# Mutating a nanobody against a DUF5675 domain-containing protein

The target was a DUF5675 domain-containing protein from Alteromonas.

Target sequence: MKLWLNRLSTDNQGTPGHLFLGPWTAHTLELPWRDNQPNISCIPAGEYPIRLVKTRKPIGGRSHLYLIENVPGRTSILFHAGTFAGNKDEGFKTSVLGCVLTGYRTGSYQNQRAIFDTRRAVGDMLAILGGKPSTLIITNGWEKTHD

Starting nanobody, numbered sequentially rather than by an antibody scheme: QVQLQESGGGLVMTGGSLRLSCAVSGRISSSLVMAWFRQAPGKEREFVSGMTWSSGTSYSADSVKDRFTISRDKTKNTVYLQMNSLKPEDTAVYYCAANVYTEYSEEGGYTSYNYWGQGTQVTVSS

Structure prediction before any mutation:
Amino acid sequence: MKLWLNRLSTDNQGTPGHLFLGPWTAHTLELPWRDNQPNISCIPAGEYPIRLVKTRKPIGGRSHLYLIENVPGRTSILFHAGTFAGNKDEGFKTSVLGCVLTGYRTGSYQNQRAIFDTRRAVGDMLAILGGKPSTLIITNGWEKTHD
Amino acid sequence: QVQLQESGGGLVMTGGSLRLSCAVSGRISSSLVMAWFRQAPGKEREFVSGMTWSSGTSYSADSVKDRFTISRDKTKNTVYLQMNSLKPEDTAVYYCAANVYTEYSEEGGYTSYNYWGQGTQVTVSS
């Protein structure tokens, strides 16, 4: 079963998207697309293997999280819980330097785009994947894909 | 641990080509991530192109996307940057950089380039 991430748009408050795993769905929030610059940008659209890893410290309440592999020029890109993915260079808050925030609700918090119910959503995703390797497919909704 | 040495820079006319090489020595692991950066006079260092060592999956920045290609030769432990259709704005010191995968940092998705070459000058004249 593959994990599909369809990004909707990108701006200084982040890159919102929808995550699909069979019948299960969630929202995502990533950093703005800024040309794959390390620690500044979300990762390129494309296809990536993912696997369960153990982090040195808990992130969003969990130490076992899915890592996105084979990201060119990037390391440690995980799915995890958190609230913001804004452009720090423009004064917005971020919980990530390239990771994918996953949650069940979107909205505004402290005058910034935010994602919510993220601990539960990450937990459910982990349970469905069952610790097994899988494949992630990311598409940018602002790009023409029919050509 | 990992040592990097660039070569292949020089003076070239607009429209010309150069191939930069980055010799990689020391402990090379399947977790090695490589990139080329450049720094022009008076500008901040910028990401040019990156890849994973094991798979060869790569990405080049939009400003060079159709002109520059990163690659590697595992038998020679060397990373390349093929630069075609060079323009005066490509003039910069080019750096090879590397990271070995480490455990997640608190900020999530942090990529630390811990190993750098000395740089090689590329000058594109009109």

All structures and binding effects described here were computed, not measured.

## G50F/S54V/Y59K/Y104F

The sequence containing G50F/S54V/Y59K/Y104F was predicted to bind far more loosely than the starting design, and was dropped. It could not be placed confidently on the target. Originally, the binder's Tyr59 in CDR2 lay against target Trp33, Asp35, Asn36, Pro44 and Pro72, hydrogen-bonding to Asp35. Lysine may have been a poor substitute for that broad ring, though the other mutations could also have been responsible.

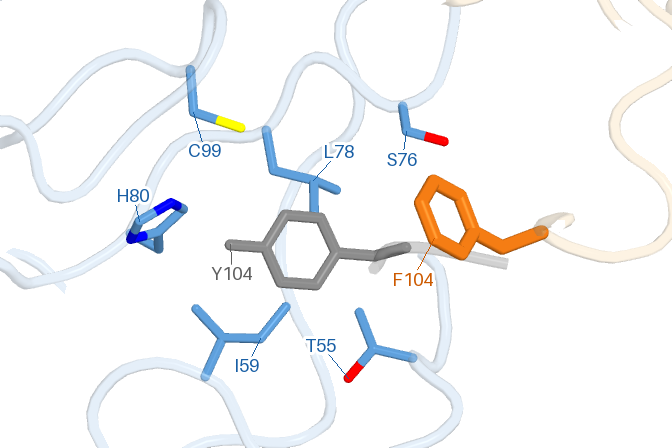
Y104F laid onto the earlier pose near target Thr55, Ile59 and Ser76, with the old side chain gray, the new one orange and target residues blue. Each close-up shows one of several predicted models, with close polar atoms joined by dashes; only those that persist from model to model count as bonds in the text.

## T52I/T57S/Y104V/G108A

The T52I/T57S/Y104V/G108A variant was predicted to bind less strongly, so the starting design remained the current lead. In CDR2, Ile52 extended its packing from target Asn70 to Val71 and Pro72, while Ser57 only grazed Pro72. In CDR3, Val104 traded target Thr55 for Leu67, and Ala108 touched Ile59 but lost glycine's backbone hydrogen bond to Leu97. The new hydrophobic contacts apparently did not offset the losses.

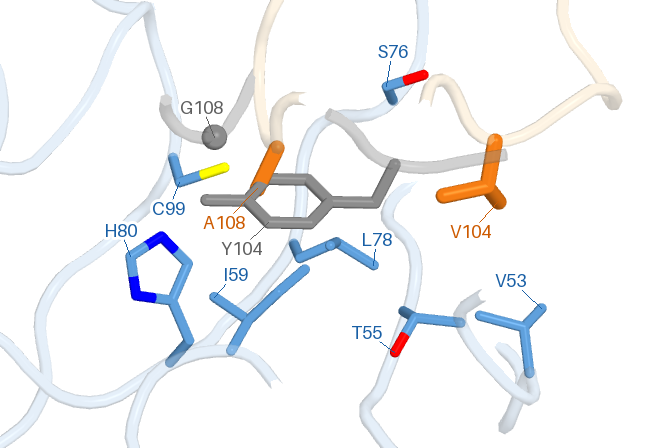
Y104V and G108A near target Val53, Thr55, Ile59 and Ser76.

## G50L/S58L/N99Y/E107F

Binding was modelled for G50L/S58L/N99Y/E107F, which hurt it badly. No reliable pose emerged, and the lead stood. In the lead's CDR3, Asn99 hydrogen-bonded to target Thr75 and Glu107 paired its backbone with Leu97. In CDR2, Gly50 and Ser58 brushed target Pro72. All the replacements were bulkier, so crowding was a plausible cause.

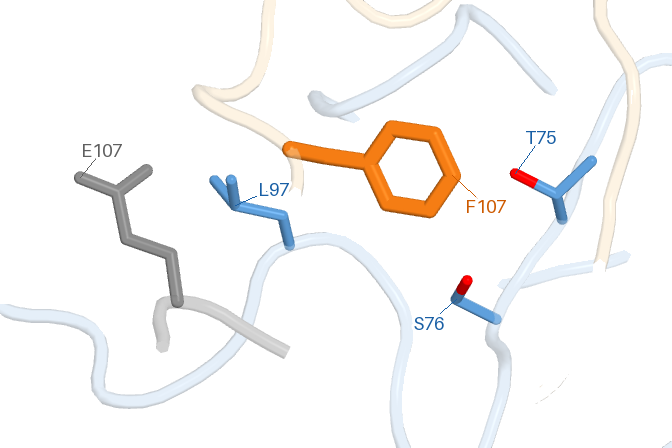
E107F laid onto the earlier pose beside target Thr75, Ser76 and Leu97.

## T111S

T111S made predicted binding weaker and was not kept. Like threonine, serine at this CDR3 position hydrogen-bonded to target Asn39 and the backbone of Thr75, but it no longer packed against Arg74. The two side chains differ only by a methyl group, which suggests that this small nonpolar contact was useful.

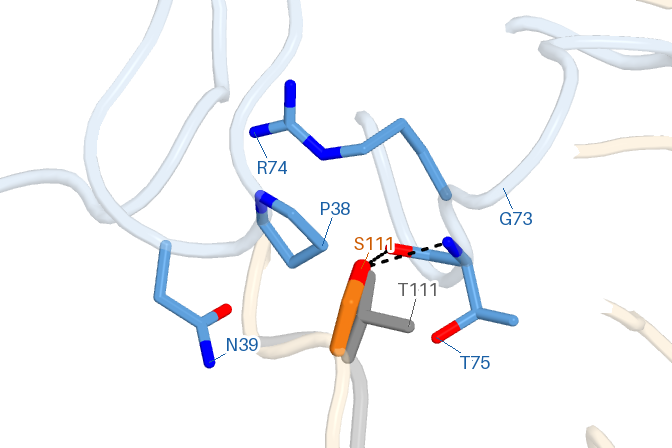
T111S beside target Asn39, Arg74 and Thr75.

## G50N/S54N/S55G/Y110D

The sequence containing G50N/S54N/S55G/Y110D was expected to bind much more loosely and was discarded. Its position on the target was uncertain. The replaced CDR2 residues had made little contact, whereas CDR3's Tyr110 had rested on target Asn39 and Leu97. Putting a charge beside that leucine may have been costly, although losing the binder's Gly50 was another candidate.

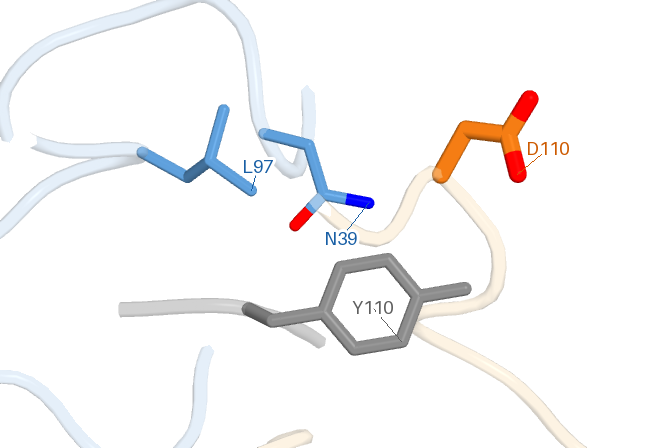
Y110D laid onto the earlier pose near target Asn39 and Leu97.

## V33A

The V33A variant was expected to bind less strongly, leaving the lead unchanged. Val33 in CDR1 had touched both Gly73 and Thr75 of the target, while alanine reached only Gly73. Valine's branched side chain seemed to fill space against this loop that a lone methyl could not.

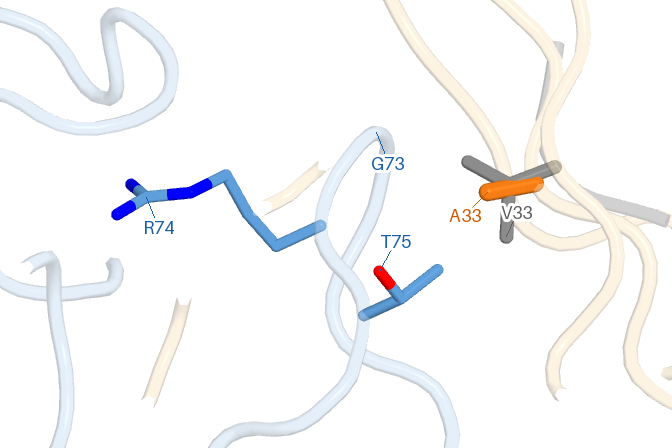
V33A facing target Gly73, Arg74 and Thr75.

## V33A/G50S/S54A/S55Y

Binding was computed for V33A/G50S/S54A/S55Y, which reduced it sharply. The variant had no dependable pose and was set aside. V33A alone had cost less, so the CDR2 mutations probably added to the damage. Tyrosine brought bulk where Ser55 had skimmed target Asn70, and once again a side chain was added at binder position 50, near target Pro72 and Gly73.

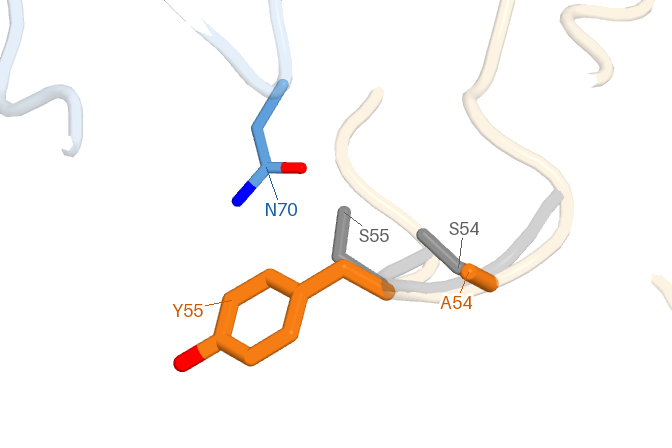
S55Y and S54A laid onto the earlier pose near target Asn70.

## N99D

N99D made predicted binding stronger, and this variant became the current lead. Asp99 in CDR3 kept the hydrogen bond to target Thr75 and also packed against that residue. Aspartate is nearly the same size as asparagine, but its carboxylate is a stronger hydrogen-bond acceptor, which may have suited the threonine hydroxyl.

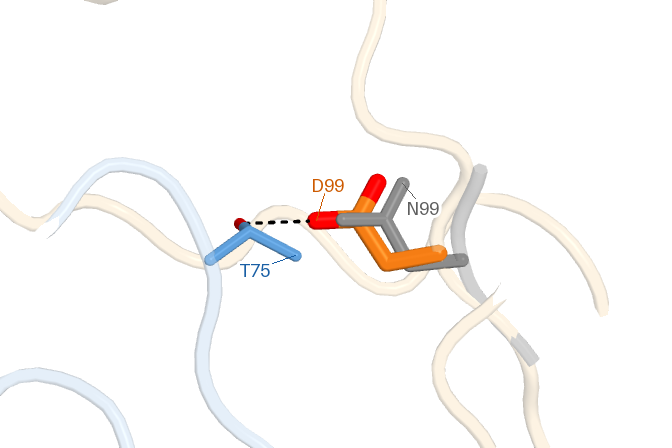
N99D next to target Thr75.

## Y59P/E103Q/G108N/G109D

The sequence containing Y59P/E103Q/G108N/G109D was predicted to bind far more loosely than the new lead and was dropped. It gave no trustworthy complex. The mutations removed the binder's Tyr59 ring and the charge behind Glu103's salt bridge to target Arg56. They also replaced the CDR3 glycines whose backbones bonded to target Leu97 and Ser76. Any of these changes could have mattered.

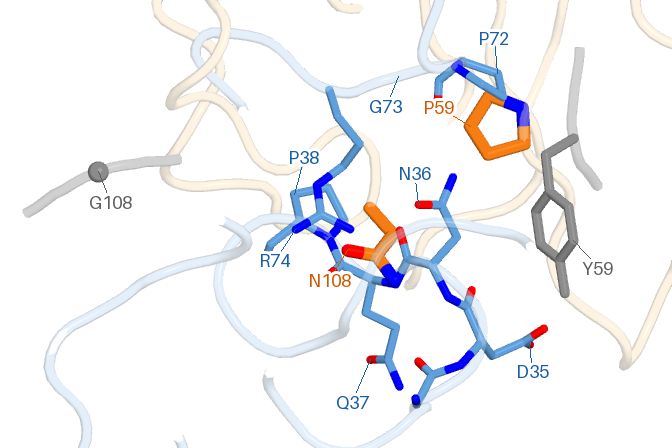
Y59P and G108N laid onto the earlier pose, with target Asp35, Asn36, Pro38 and Pro72.

## S55D/Y101S

The S55D/Y101S variant was predicted to bind much less strongly and was not retained. No convincing pose was found. Tyr101 in the lead's CDR3 covered target Leu67, Thr75 and Ser76, a surface that a small, polar serine would struggle to span. The new charge at binder position 55, near target Asn70, may also have contributed.

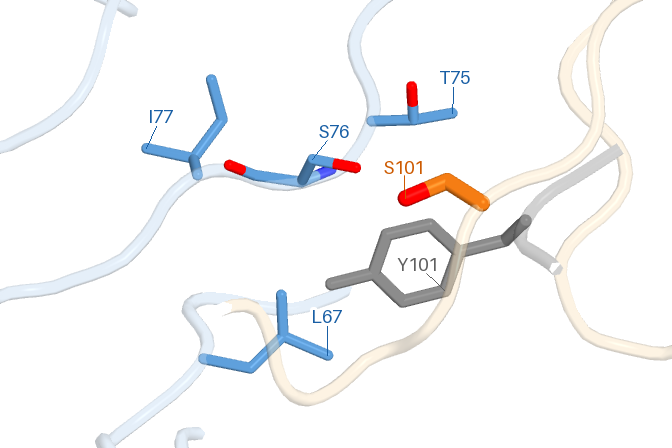
Y101S laid onto the earlier pose near target Leu67, Thr75 and Ser76.

## D99N/G108N

Binding was modelled for D99N/G108N, which hurt it, so Asp99 and Gly108 stayed. The restored Asn99 made only a faint contact with target Thr75. Asn108 kept the backbone bond to target Leu97, added one to Gly98 and touched Val96, but the binder's Tyr104 and Glu106 lost contacts elsewhere. Undoing N99D could have been enough to explain the decline.

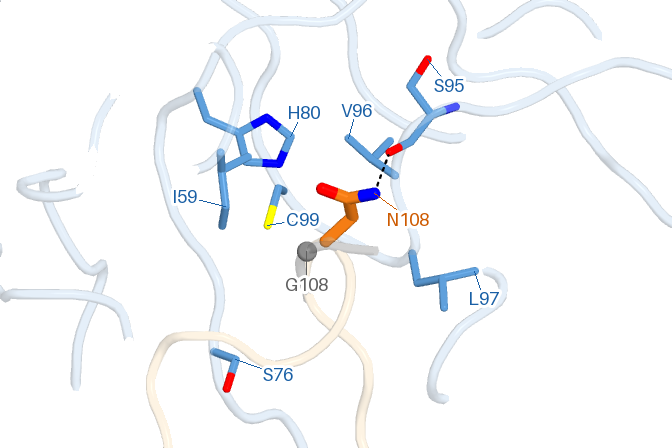
G108N near target Ser95, Val96, Leu97 and Cys99.

## T57N/Y104S

T57N/Y104S made predicted binding far weaker, and the lead held. The variant could not be docked with confidence. The binder's Thr57 had rested on target Pro72, and Tyr104 had spread across Val53, Thr55, Leu67 and Ser76. Serine would give up most of that partly hydrophobic contact, but the two mutations could not be judged separately.

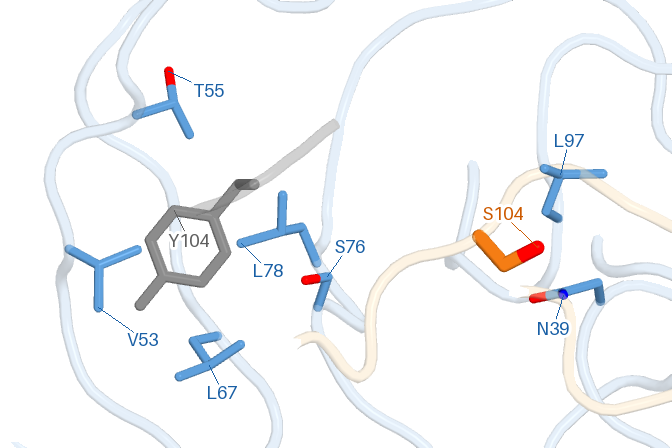
Y104S laid onto the earlier pose near target Val53, Thr55, Leu67 and Ser76.

## T57N/Y110L

The sequence containing T57N/Y110L was predicted to bind more tightly and became the current lead. In CDR2, Asn57 exchanged packing on target Pro72 for a hydrogen bond to the backbone of Asn70. In CDR3, Leu110 gave up tyrosine's contact with target Asn39 but kept the backbone bond to Thr75 and the packing on Leu97, a natural partner for another leucine.

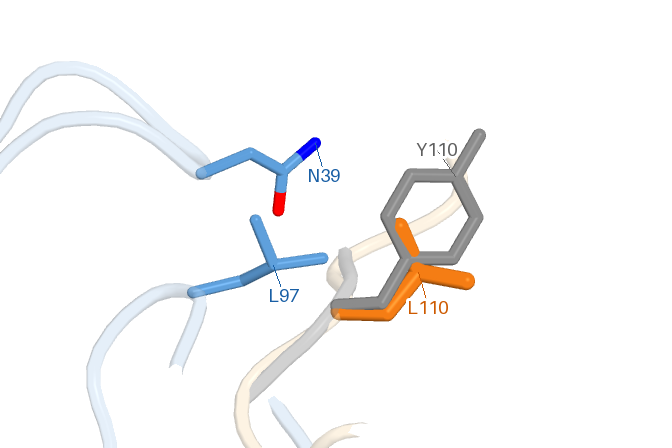
Y110L beside target Asn39 and Leu97.

## L110Y

The L110Y variant was expected to bind far less strongly, so Leu110 stayed. Restoring tyrosine where leucine had met target Leu97 left no credible pose. Earlier leads had tolerated Tyr110 alongside Thr57, so the preference appeared to depend on the binder's Asn57, a coupling the contacts did not explain. It also meant that Y104S was not necessarily to blame for the T57N/Y104S result.

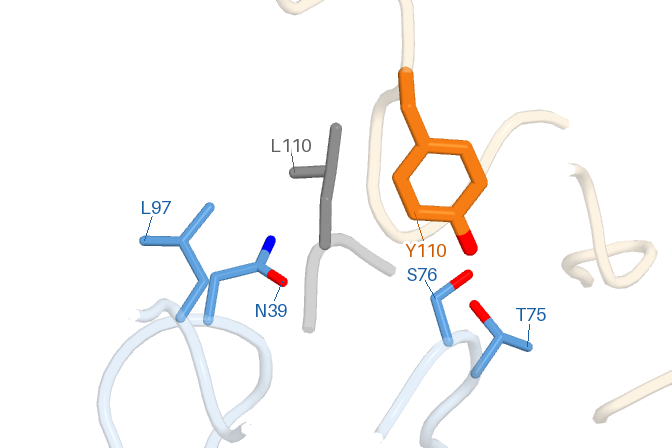
L110Y laid onto the earlier pose near target Asn39, Thr75, Ser76 and Leu97.

## S58Y/Y104R/G108D/G109S

Binding was computed for S58Y/Y104R/G108D/G109S, which weakened it greatly, and the variant was discarded. The binder shifted on the target. Asp108 exchanged its backbone bond to target Leu97 for contacts with Ile59 and His80, and Ser109 settled against Leu97, Gly98 and Cys99. Arg104 abandoned target Val53 and Leu67 and only brushed Arg56, while Tyr58 added little. Losing the hydrophobic contact at position 104 may have outweighed the gains.

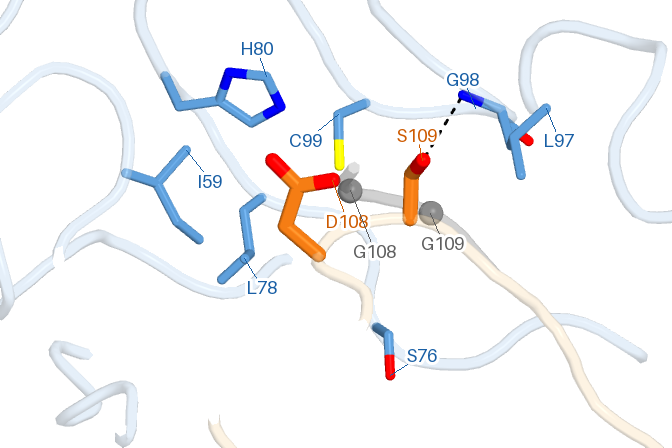
G109S and G108D near target Ile59, His80, Leu97, Gly98 and Cys99.

## S58I/D99W/S105Y/T111D

S58I/D99W/S105Y/T111D made predicted binding much weaker and was not kept. Tyr105 gained packing on target Val53 and Leu67 and a backbone bond to Arg56, while Ile58 remained peripheral. However, Trp99 touched target Thr75 without a hydrogen bond, and Asp111 lost threonine's links to Asn39, Arg74 and Thr75. Extra aromatic surface seemed unable to replace those polar anchors.

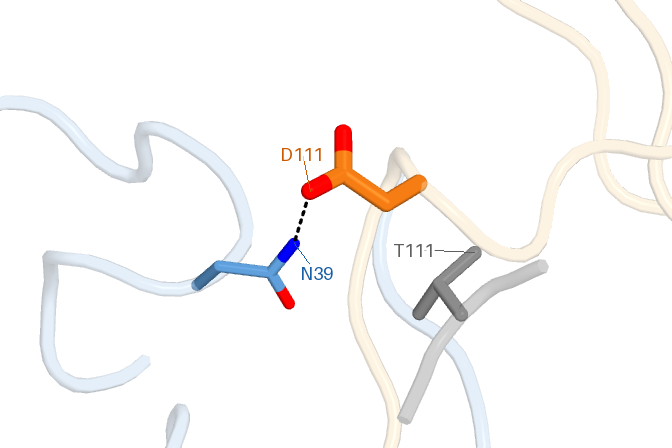
T111D near target Asn39, with the old binder laid onto the new pose.

## S55T/L110Y

The sequence containing S55T/L110Y was expected to bind far more loosely, and the lead was unchanged. Like L110Y alone, it had no reliable pose. Threonine at binder position 55, where serine had packed on target Asn70, did not rescue the return to tyrosine, and its own effect could not be read.

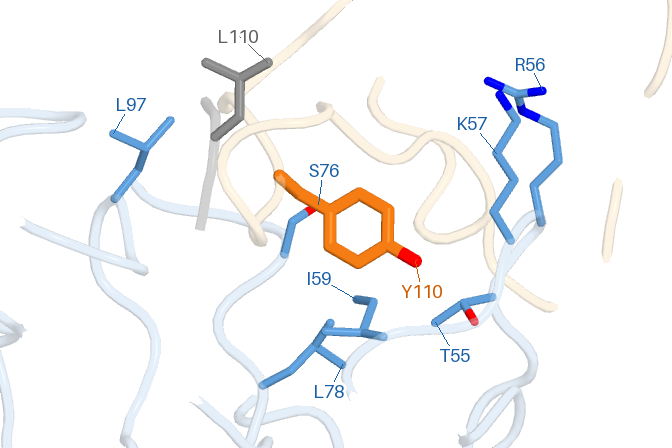
L110Y with target Thr55, Arg56, Ile59, Ser76 and Leu97.

## S30D/S55T/Y101P/E106G

The S30D/S55T/Y101P/E106G variant was predicted to bind more strongly and became the current lead. The binder's Thr55 added a hydrogen bond to target Asn70, and its Thr52 and Asn57 also gained contacts there. Pro101 packed on target Thr75, which tyrosine had only grazed in the previous lead, and Tyr104 gained a backbone bond to Arg56. Asp30 in CDR1 had no steady contact, and Gly106 merely brushed target Ile59. Proline and glycine may have reshaped CDR3 favorably, but no single mutation could be credited.

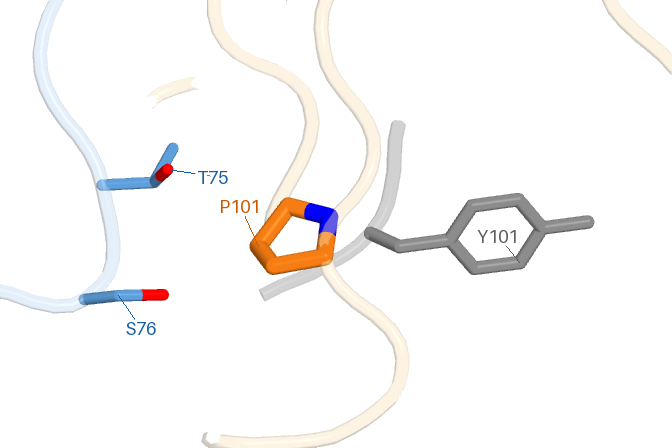
Y101P beside target Thr75 and Ser76.

## The resulting design

The best design carried S30D/S55T/T57N/N99D/Y101P/E106G/Y110L. It had a confidently modelled interface and was predicted to bind far more strongly than the starting nanobody.

Final sequence: QVQLQESGGGLVMTGGSLRLSCAVSGRISDSLVMAWFRQAPGKEREFVSGMTWSTGNSYSADSVKDRFTISRDKTKNTVYLQMNSLKPEDTAVYYCAADVPTEYSGEGGLTSYNYWGQGTQVTVSS

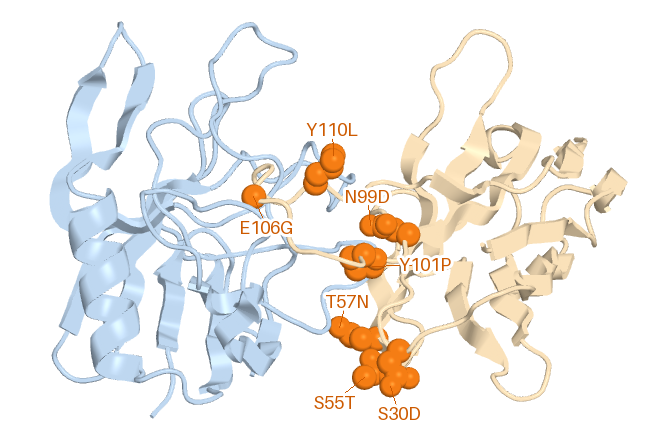
The final complex, with the target pale blue, the binder pale orange and side chains that differ from the start as orange spheres.

## What this target wants from a binder

The predictions favored a close fit around the target loop from Asn70 to Ser76. Single mutations gave the clearest evidence, supporting the binder's Asp99 as a hydrogen-bond partner for Thr75, and branched Val33 and Thr111 for packing on Thr75 and Arg74. Leu110 against target Leu97 was strongly preferred to tyrosine once the binder had Asn57.

Other preferences were inferred from contacts and combined mutations. Small polar side chains at binder positions 52, 55 and 57 suited target Asn70, and Pro101 fitted against Thr75. Tyr59 covered the target patch around Trp33, Asp35 and Pro72, while Tyr104 covered Val53, Thr55 and Leu67. The binder's Phe37, Phe47 and Tyr113 gathered around target Pro38, and Gly108 offered its backbone to Leu97, Gly98 and Cys99.

The predictions argued against trimming Val33 or Thr111, placing an aromatic ring at position 99, or combining Asn57 with Tyr110. Every variant that replaced the binder's Gly50, Tyr59, Tyr104, Gly108 or Gly109 also fared worse, though always alongside other mutations. Overall, the modelling favored keeping those tyrosines and glycines and refining the hydrogen bonds around target Asn70 and Thr75 with compact side chains.